Engineer: The target is an HTH merR-type domain-containing protein from Paracoccaceae.

Target sequence: MTRFYSETEVVARIDELTPGRLHGFLRSRVVVPVEAGDGARYRDADLARLQLLCHLIDCYDLRDDALSLVMSLVDQLNTARGDMRAVMQVLAEQPDELRQRLHADIRARRG

Starting minibinder: SPGMTKKEFQGILAAKLSDAIAEEIQIIVNYLEGQDQDDPDVKDLLAEAKEALDFAQNNKDDPEAALKRFSKAKDKFMPLVLGN

Predicted complex (target, then binder):
Amino acid sequence: MTRFYSETEVVARIDELTPGRLHGFLRSRVVVPVEAGDGARYRDADLARLQLLCHLIDCYDLRDDALSLVMSLVDQLNTARGDMRAVMQVLAEQPDELRQRLHADIRARRG
Amino acid sequence: SPGMTKKEFQGILAAKLSDAIAEEIQIIVNYLEGQDQDDPDVKDLLAEAKEALDFAQNNKDDPEAALKRFSKAKDKFMPLVLGN
Repeated sequence: MTRFYSETEVVARIDELTPGRLHGFLRSRVVVPVEAGDGARYRDADLARLQLLCHLIDCYDLRDDALSLVMSLVDQLNTARGDMRAVMQVLAEQPDELRQRLHADIRARRG
Repeated sequence: SPGMTKKEFQGILAAKLSDAIAEEIQIIVNYLEGQDQDDPDVKDLLAEAKEALDFAQNNKDDPEAALKRFSKAKDKFMPLVLGN
């Protein structure tokens, strides 16, 4: 079910993205698409990343090392957000009885 | 206009990142405030999470340090709530 896009398709879908800008991103490795056969393949997450990269350049004038630093922080934040979302989803899927039992166990430890 | 500098734009972005990090720390704080405050693991992590939140809110020019504090609290939070 994963949708892949070619270079031509990503440039067509993102108004602020030119081939020159995309090649700059590839050279600086701020986007790393999947390599397959004779071409790069971009996923939906890569499109979202390309849109963010264009936004950061256009709105904040970030380039080169500053752009790479910000993307590293964004990546780390997104990883931590994913961990938080996964934990909160597990908690939401637990039956109310189990959740109440965990709270009761905590209190029982204190006497 | 040359009245807006690259540093000014980067400062706004740093604050936005720090605010996003603070929002994530607030989730930890809110959950722990709903738990048994007599549990020392809850009490200790809540204190740590509140310190991390305060840092992110008062040091918005340093989202990297705010993120490190968040990650540390998150790594303790996950096993506490999952029973590990």

Analyst: Every structure and effect on binding here is a computed prediction, not a measurement.

Engineer: How does the binder mutation L13K stack up against the starting sequence?

Analyst: Far behind it in predicted binding. Leu13, in the binder's first helix, rests against target Leu56, Tyr60 and Val70. With lysine, no reliable complex emerges, probably because a charge suits that greasy patch poorly.

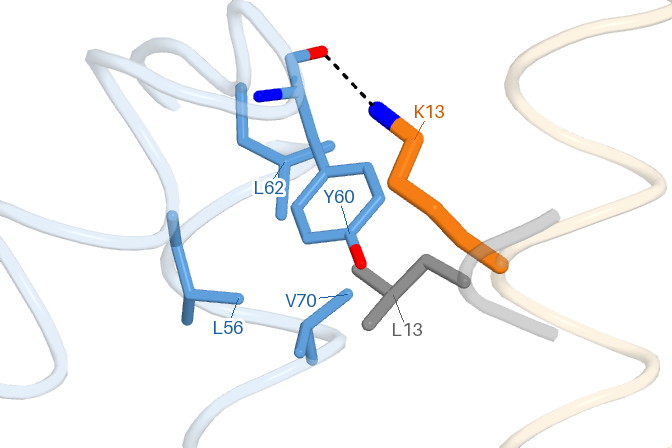
L13K, with the old side chain gray, the new one orange, and target Leu56, Tyr60, Leu62 and Val70 blue. Only one of the repeated predictions is pictured each time, with dashes for its possible hydrogen bonds; only those that persist from model to model count as bonds in the text.

Engineer: How does F70R compare with the parent sequence in affinity?

Analyst: It is predicted to fall far short. Phe70, in the binder's third helix, covers target Leu77 and Ala80. Arginine brings a charge to these nonpolar partners, and the binder's placement becomes uncertain.

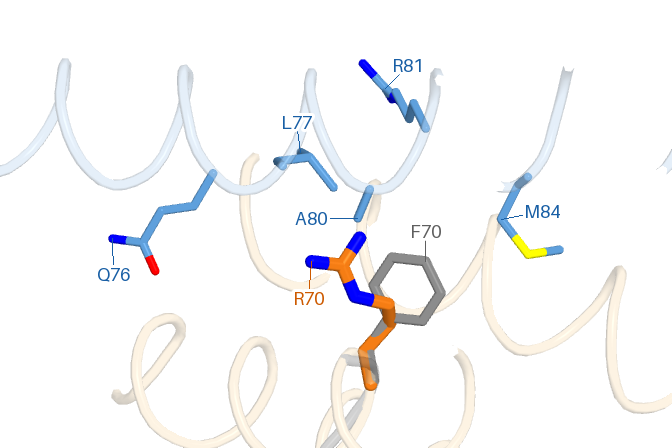
F70R laid onto the parent's pose, near target Leu77, Ala80 and Met84.

Engineer: How does E24W alter recognition of the target?

Analyst: Modelled recognition worsens sharply. Glu24, in the binder's first helix, forms a salt bridge with target Arg81. Tryptophan removes the charge and adds bulk, and either could explain the lack of a convincing pose.

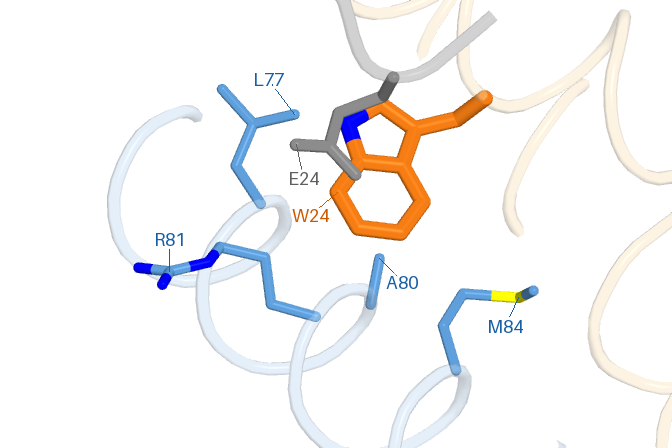
E24W beside target Leu77, Arg81 and Met84.

Engineer: True or false: I21E would boost affinity.

Analyst: False; predicted affinity drops steeply. The binder's first-helix Ile21 meets target Leu77. Glutamate is presumably a poor partner for leucine, and the variant has no dependable binding mode.

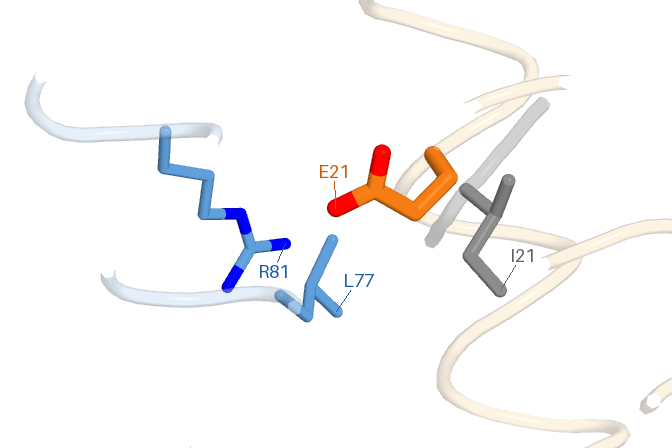
I21E laid onto the parent's pose, near target Leu77 and Arg81.

Engineer: Is Y31W deleterious to binding?

Analyst: No, it is predicted to be neutral. Tyr31, in the binder's first helix, leans on target Leu91, whereas tryptophan only grazes Met88 and Leu91. Elsewhere, binder Phe9 picks up target Cys59 and binder Glu24 picks up target Met84, perhaps compensating. Tyrosine stays.

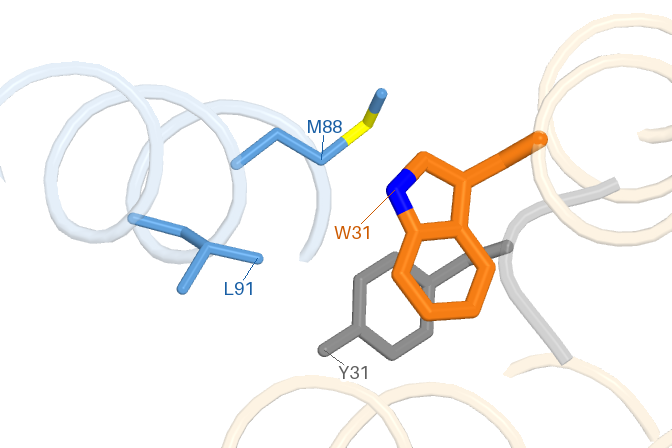
Y31W beside target Met88 and Leu91.

Engineer: Is Q10M predicted to improve on the parent sequence?

Analyst: No, it is roughly equal and is not kept. The binder's first-helix Gln10 skims target Leu62, while methionine packs against Leu62 and Val70. The pose shifts, however, and the trades may cancel: binder Lys6, Leu17 and Phe77 gain contacts, while Ile21 and Leu82 lose target Leu77 and Val87, respectively.

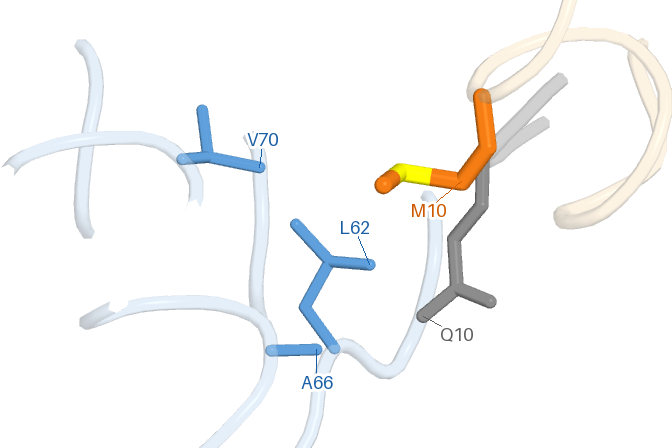
Q10M beside target Leu62, Ala66 and Val70.

Engineer: How does V81I stack up on binding?

Analyst: Roughly level in the prediction. The binder's third-helix Val81 touches target Leu91, and isoleucine also reaches Val87. Binder Asp39 gains a salt bridge with target Arg107 too, yet these extra contacts bring no clear benefit, so valine remains.

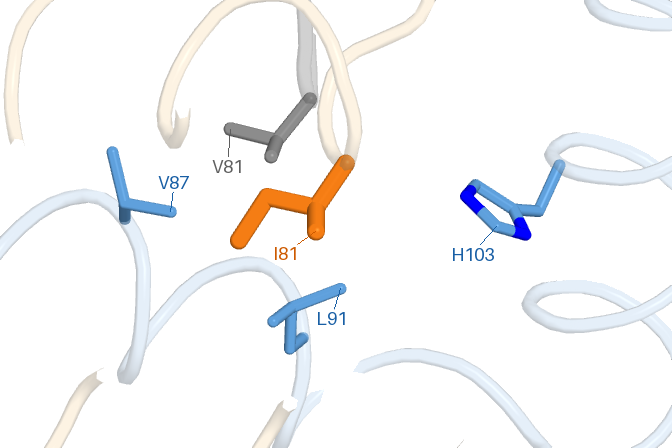
V81I beside target Val87, Leu91 and His103.

Engineer: How does L67Q compare in affinity?

Analyst: Its computed affinity falls far short. The binder's third-helix Leu67 nestles among target Leu73, Gln76 and Leu77. Glutamine leaves the complex ill defined, plausibly because its amide cannot replace that hydrophobic packing.

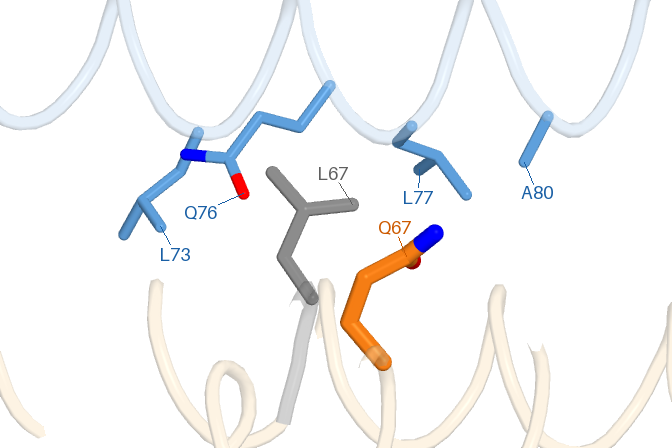
L67Q beside target Leu73, Gln76 and Leu77.

Engineer: What does F70I do to recognition?

Analyst: Predicted recognition becomes much worse. Phenylalanine's contacts with target Leu77 and Ala80 again give way to an uncertain pose. Since isoleucine is also hydrophobic, the ring's size or shape probably matters.

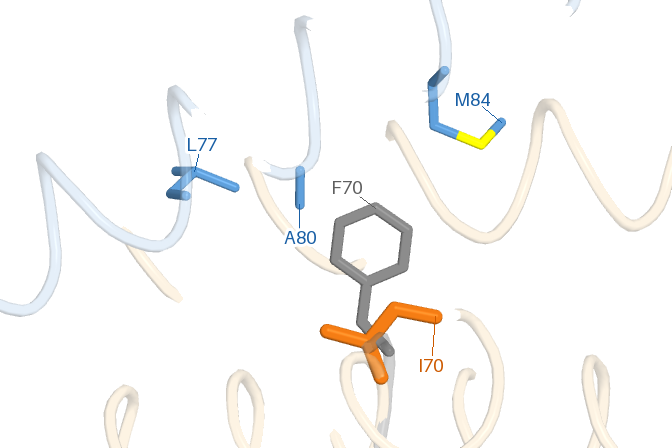
F70I laid onto the parent's pose, near target Leu77, Ala80 and Met84.

Engineer: True or false: M78I would raise affinity.

Analyst: True, predicted affinity goes up. The binder's third-helix Met78 touches target Asp83 and Val87, while isoleucine keeps only Val87. A compact, less flexible side chain may fit that nonpolar spot better. M78I joins the parent sequence.

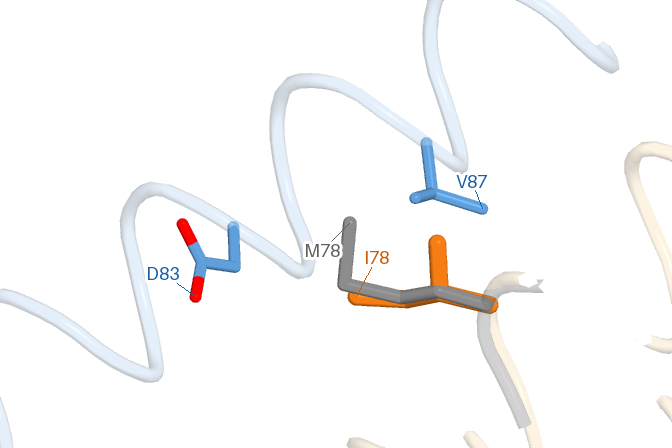
M78I beside target Asp83 and Val87.

Engineer: Is A20S deleterious on that new parent?

Analyst: No, it is neutral in the model. Alanine and serine at this first-helix position both just brush target Leu77 and Arg81, so little seems to depend on it. Alanine is retained.

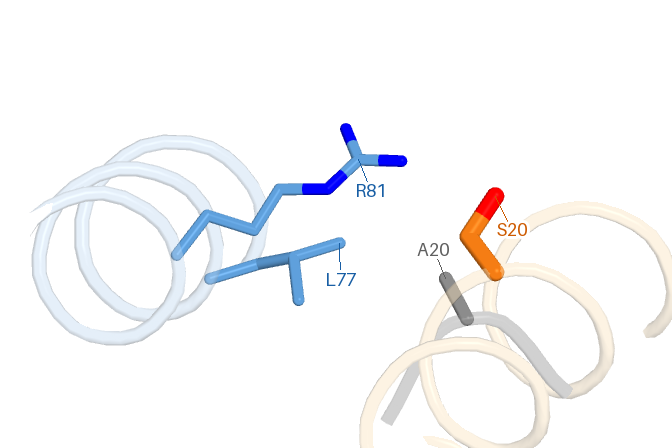
A20S beside target Leu77 and Arg81.

Engineer: Is V81K predicted to be an improvement?

Analyst: No, a large step backward. Valine sits against target Leu91, and with lysine the binder cannot be placed confidently. As isoleucine is tolerated in an earlier round, the site appears to need a nonpolar side chain.

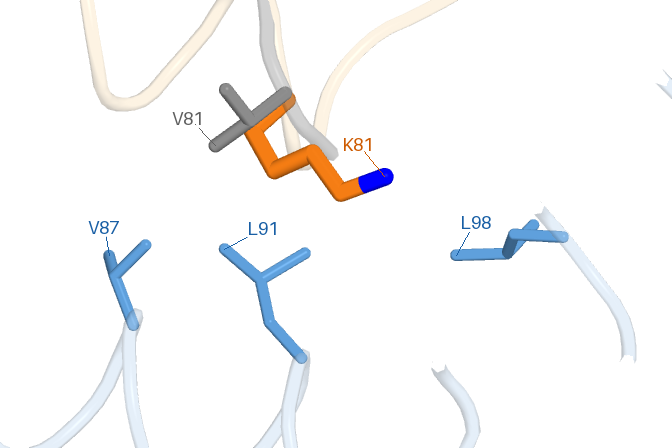
V81K laid onto the parent's pose, near target Val87, Leu91 and Leu98.

Engineer: Where does F77L stand against the parent sequence?

Analyst: Far behind in modelled binding. The binder's third-helix Phe77 presses on target Met84 and Met88, which leucine hardly reaches. New contacts from binder Glu24, Tyr31 and Phe70 apparently cannot make up for the missing ring.

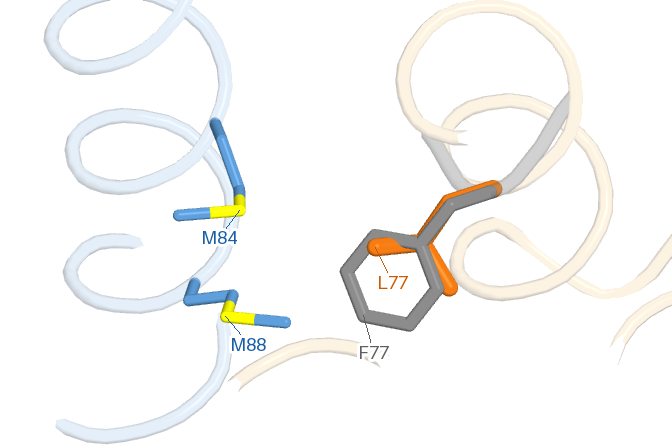
F77L near target Met84 and Met88, with the old binder laid onto the new pose.

Engineer: How does the affinity of L67S compare?

Analyst: It is expected to fall short of the parent's. Serine hydrogen-bonds to target Gln76 but gives up leucine's packing against Leu73, Gln76 and Leu77. Binder Pro63 gains target Leu73, while binder Ile21 and Phe70 lose target Leu77 and Met84, respectively. The hydrogen bond seems a poor exchange.

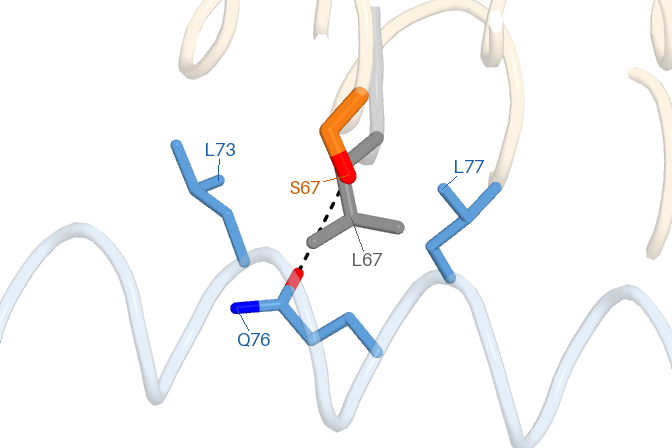
L67S beside target Leu73, Gln76 and Leu77.

Engineer: How does F77Y alter recognition?

Analyst: Predicted recognition worsens. Tyrosine keeps target Met84 but loses Met88, which binder Ile27 also loses. The added hydroxyl may be hard to accommodate beside the methionines.

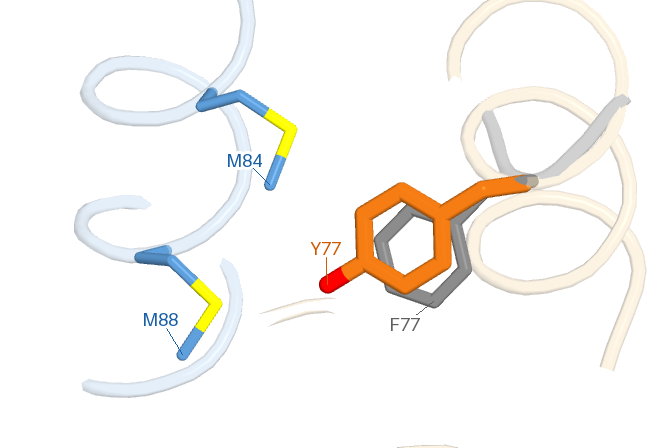
F77Y near target Met84 and Met88, with the old binder laid onto the new pose.

Engineer: True or false: L67T would boost affinity.

Analyst: False; computed affinity goes down. Of leucine's partners, threonine holds only target Gln76, and binder Ile21 again loses target Leu77. Together with glutamine and serine, this suggests that the target's leucines need a hydrophobic neighbor here.

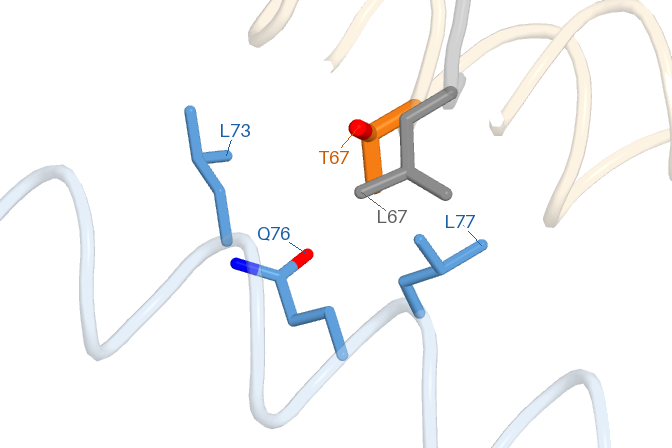
L67T beside target Leu73, Gln76 and Leu77.

Engineer: Is E24D deleterious to binding?

Analyst: Yes, severely so in the prediction. Aspartate keeps the salt bridge with target Arg81 and adds Met84, while binder Tyr31 gains target Met88. The contacts do not explain the loss, though glutamate's extra length may matter.

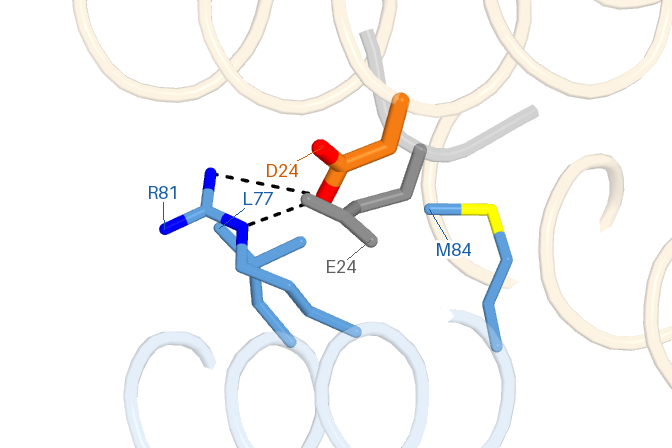
E24D beside target Leu77, Arg81 and Met84.

Engineer: Is I27F predicted to improve on the parent sequence?

Analyst: No, it is a step backward. Both side chains reach target Met84 and Met88 from the binder's first helix, and binder Ile78 and Val81 gain target Asp83 and Val87, respectively. The larger ring may fit awkwardly, but the contacts give no clear reason.

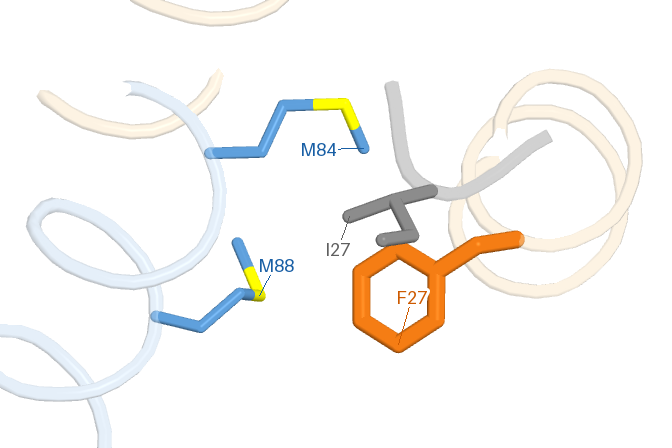
I27F beside target Met84 and Met88.

Engineer: How does F9K stack up on binding?

Analyst: It is predicted to be far ahead. The binder's first-helix Phe9 lies against target Tyr60. Lysine preserves that contact, presumably through its hydrocarbon stem, and adds a salt bridge to Asp61 in a target loop, the likely source of the gain. F9K is carried forward.

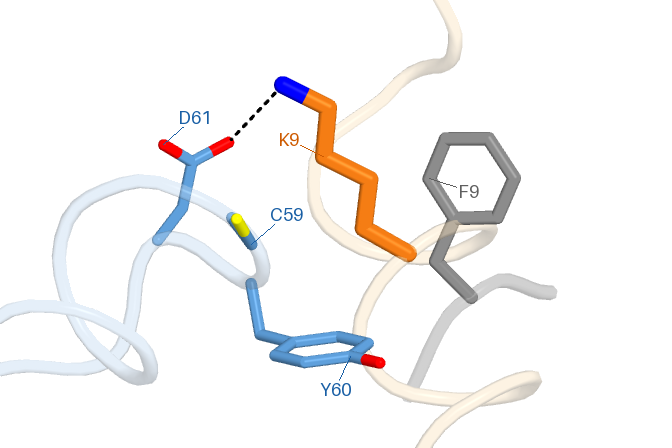
F9K beside target Cys59, Tyr60 and Asp61.

Engineer: Which design is best overall?

Analyst: F9K/M78I, which has a confidently modelled interface and is predicted to bind far better than the start.

Final sequence: SPGMTKKEKQGILAAKLSDAIAEEIQIIVNYLEGQDQDDPDVKDLLAEAKEALDFAQNNKDDPEAALKRFSKAKDKFIPLVLGN

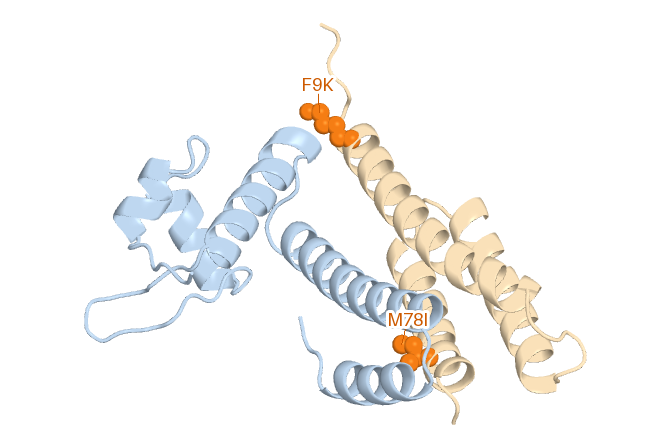
The whole final complex, with the target pale blue, the binder pale orange and the F9K/M78I side chains as orange spheres.

Engineer: What does this target want from a binder?

Analyst: The predictions favor a closely fitted hydrophobic face along the target's helices. On the binder's first helix, that means Leu13 against target Leu56, Tyr60 and Val70, Ile21 against target Leu77, and Ile27 against target Met84 and Met88. On the third, it means Leu67 against target Leu73 and Leu77, phenylalanines at 70 and 77 over target Ala80, Met84 and Met88, Ile78 on target Val87, and valine or isoleucine at 81 on target Leu91.

They favor charges that meet an opposite charge: binder Lys9 with target Asp61, and binder Glu24 with target Arg81. Binder Lys74 also pairs with target Asp83, though no round tests it.

They disfavor charged or polar replacements within the hydrophobic face, a bulky ring at binder position 24 or 27, and even the modest changes E24D, F70I, F77L and F77Y. The mutations tried at binder positions 10, 20 and 31 make little difference, and extra contacts alone do not ensure better predicted binding.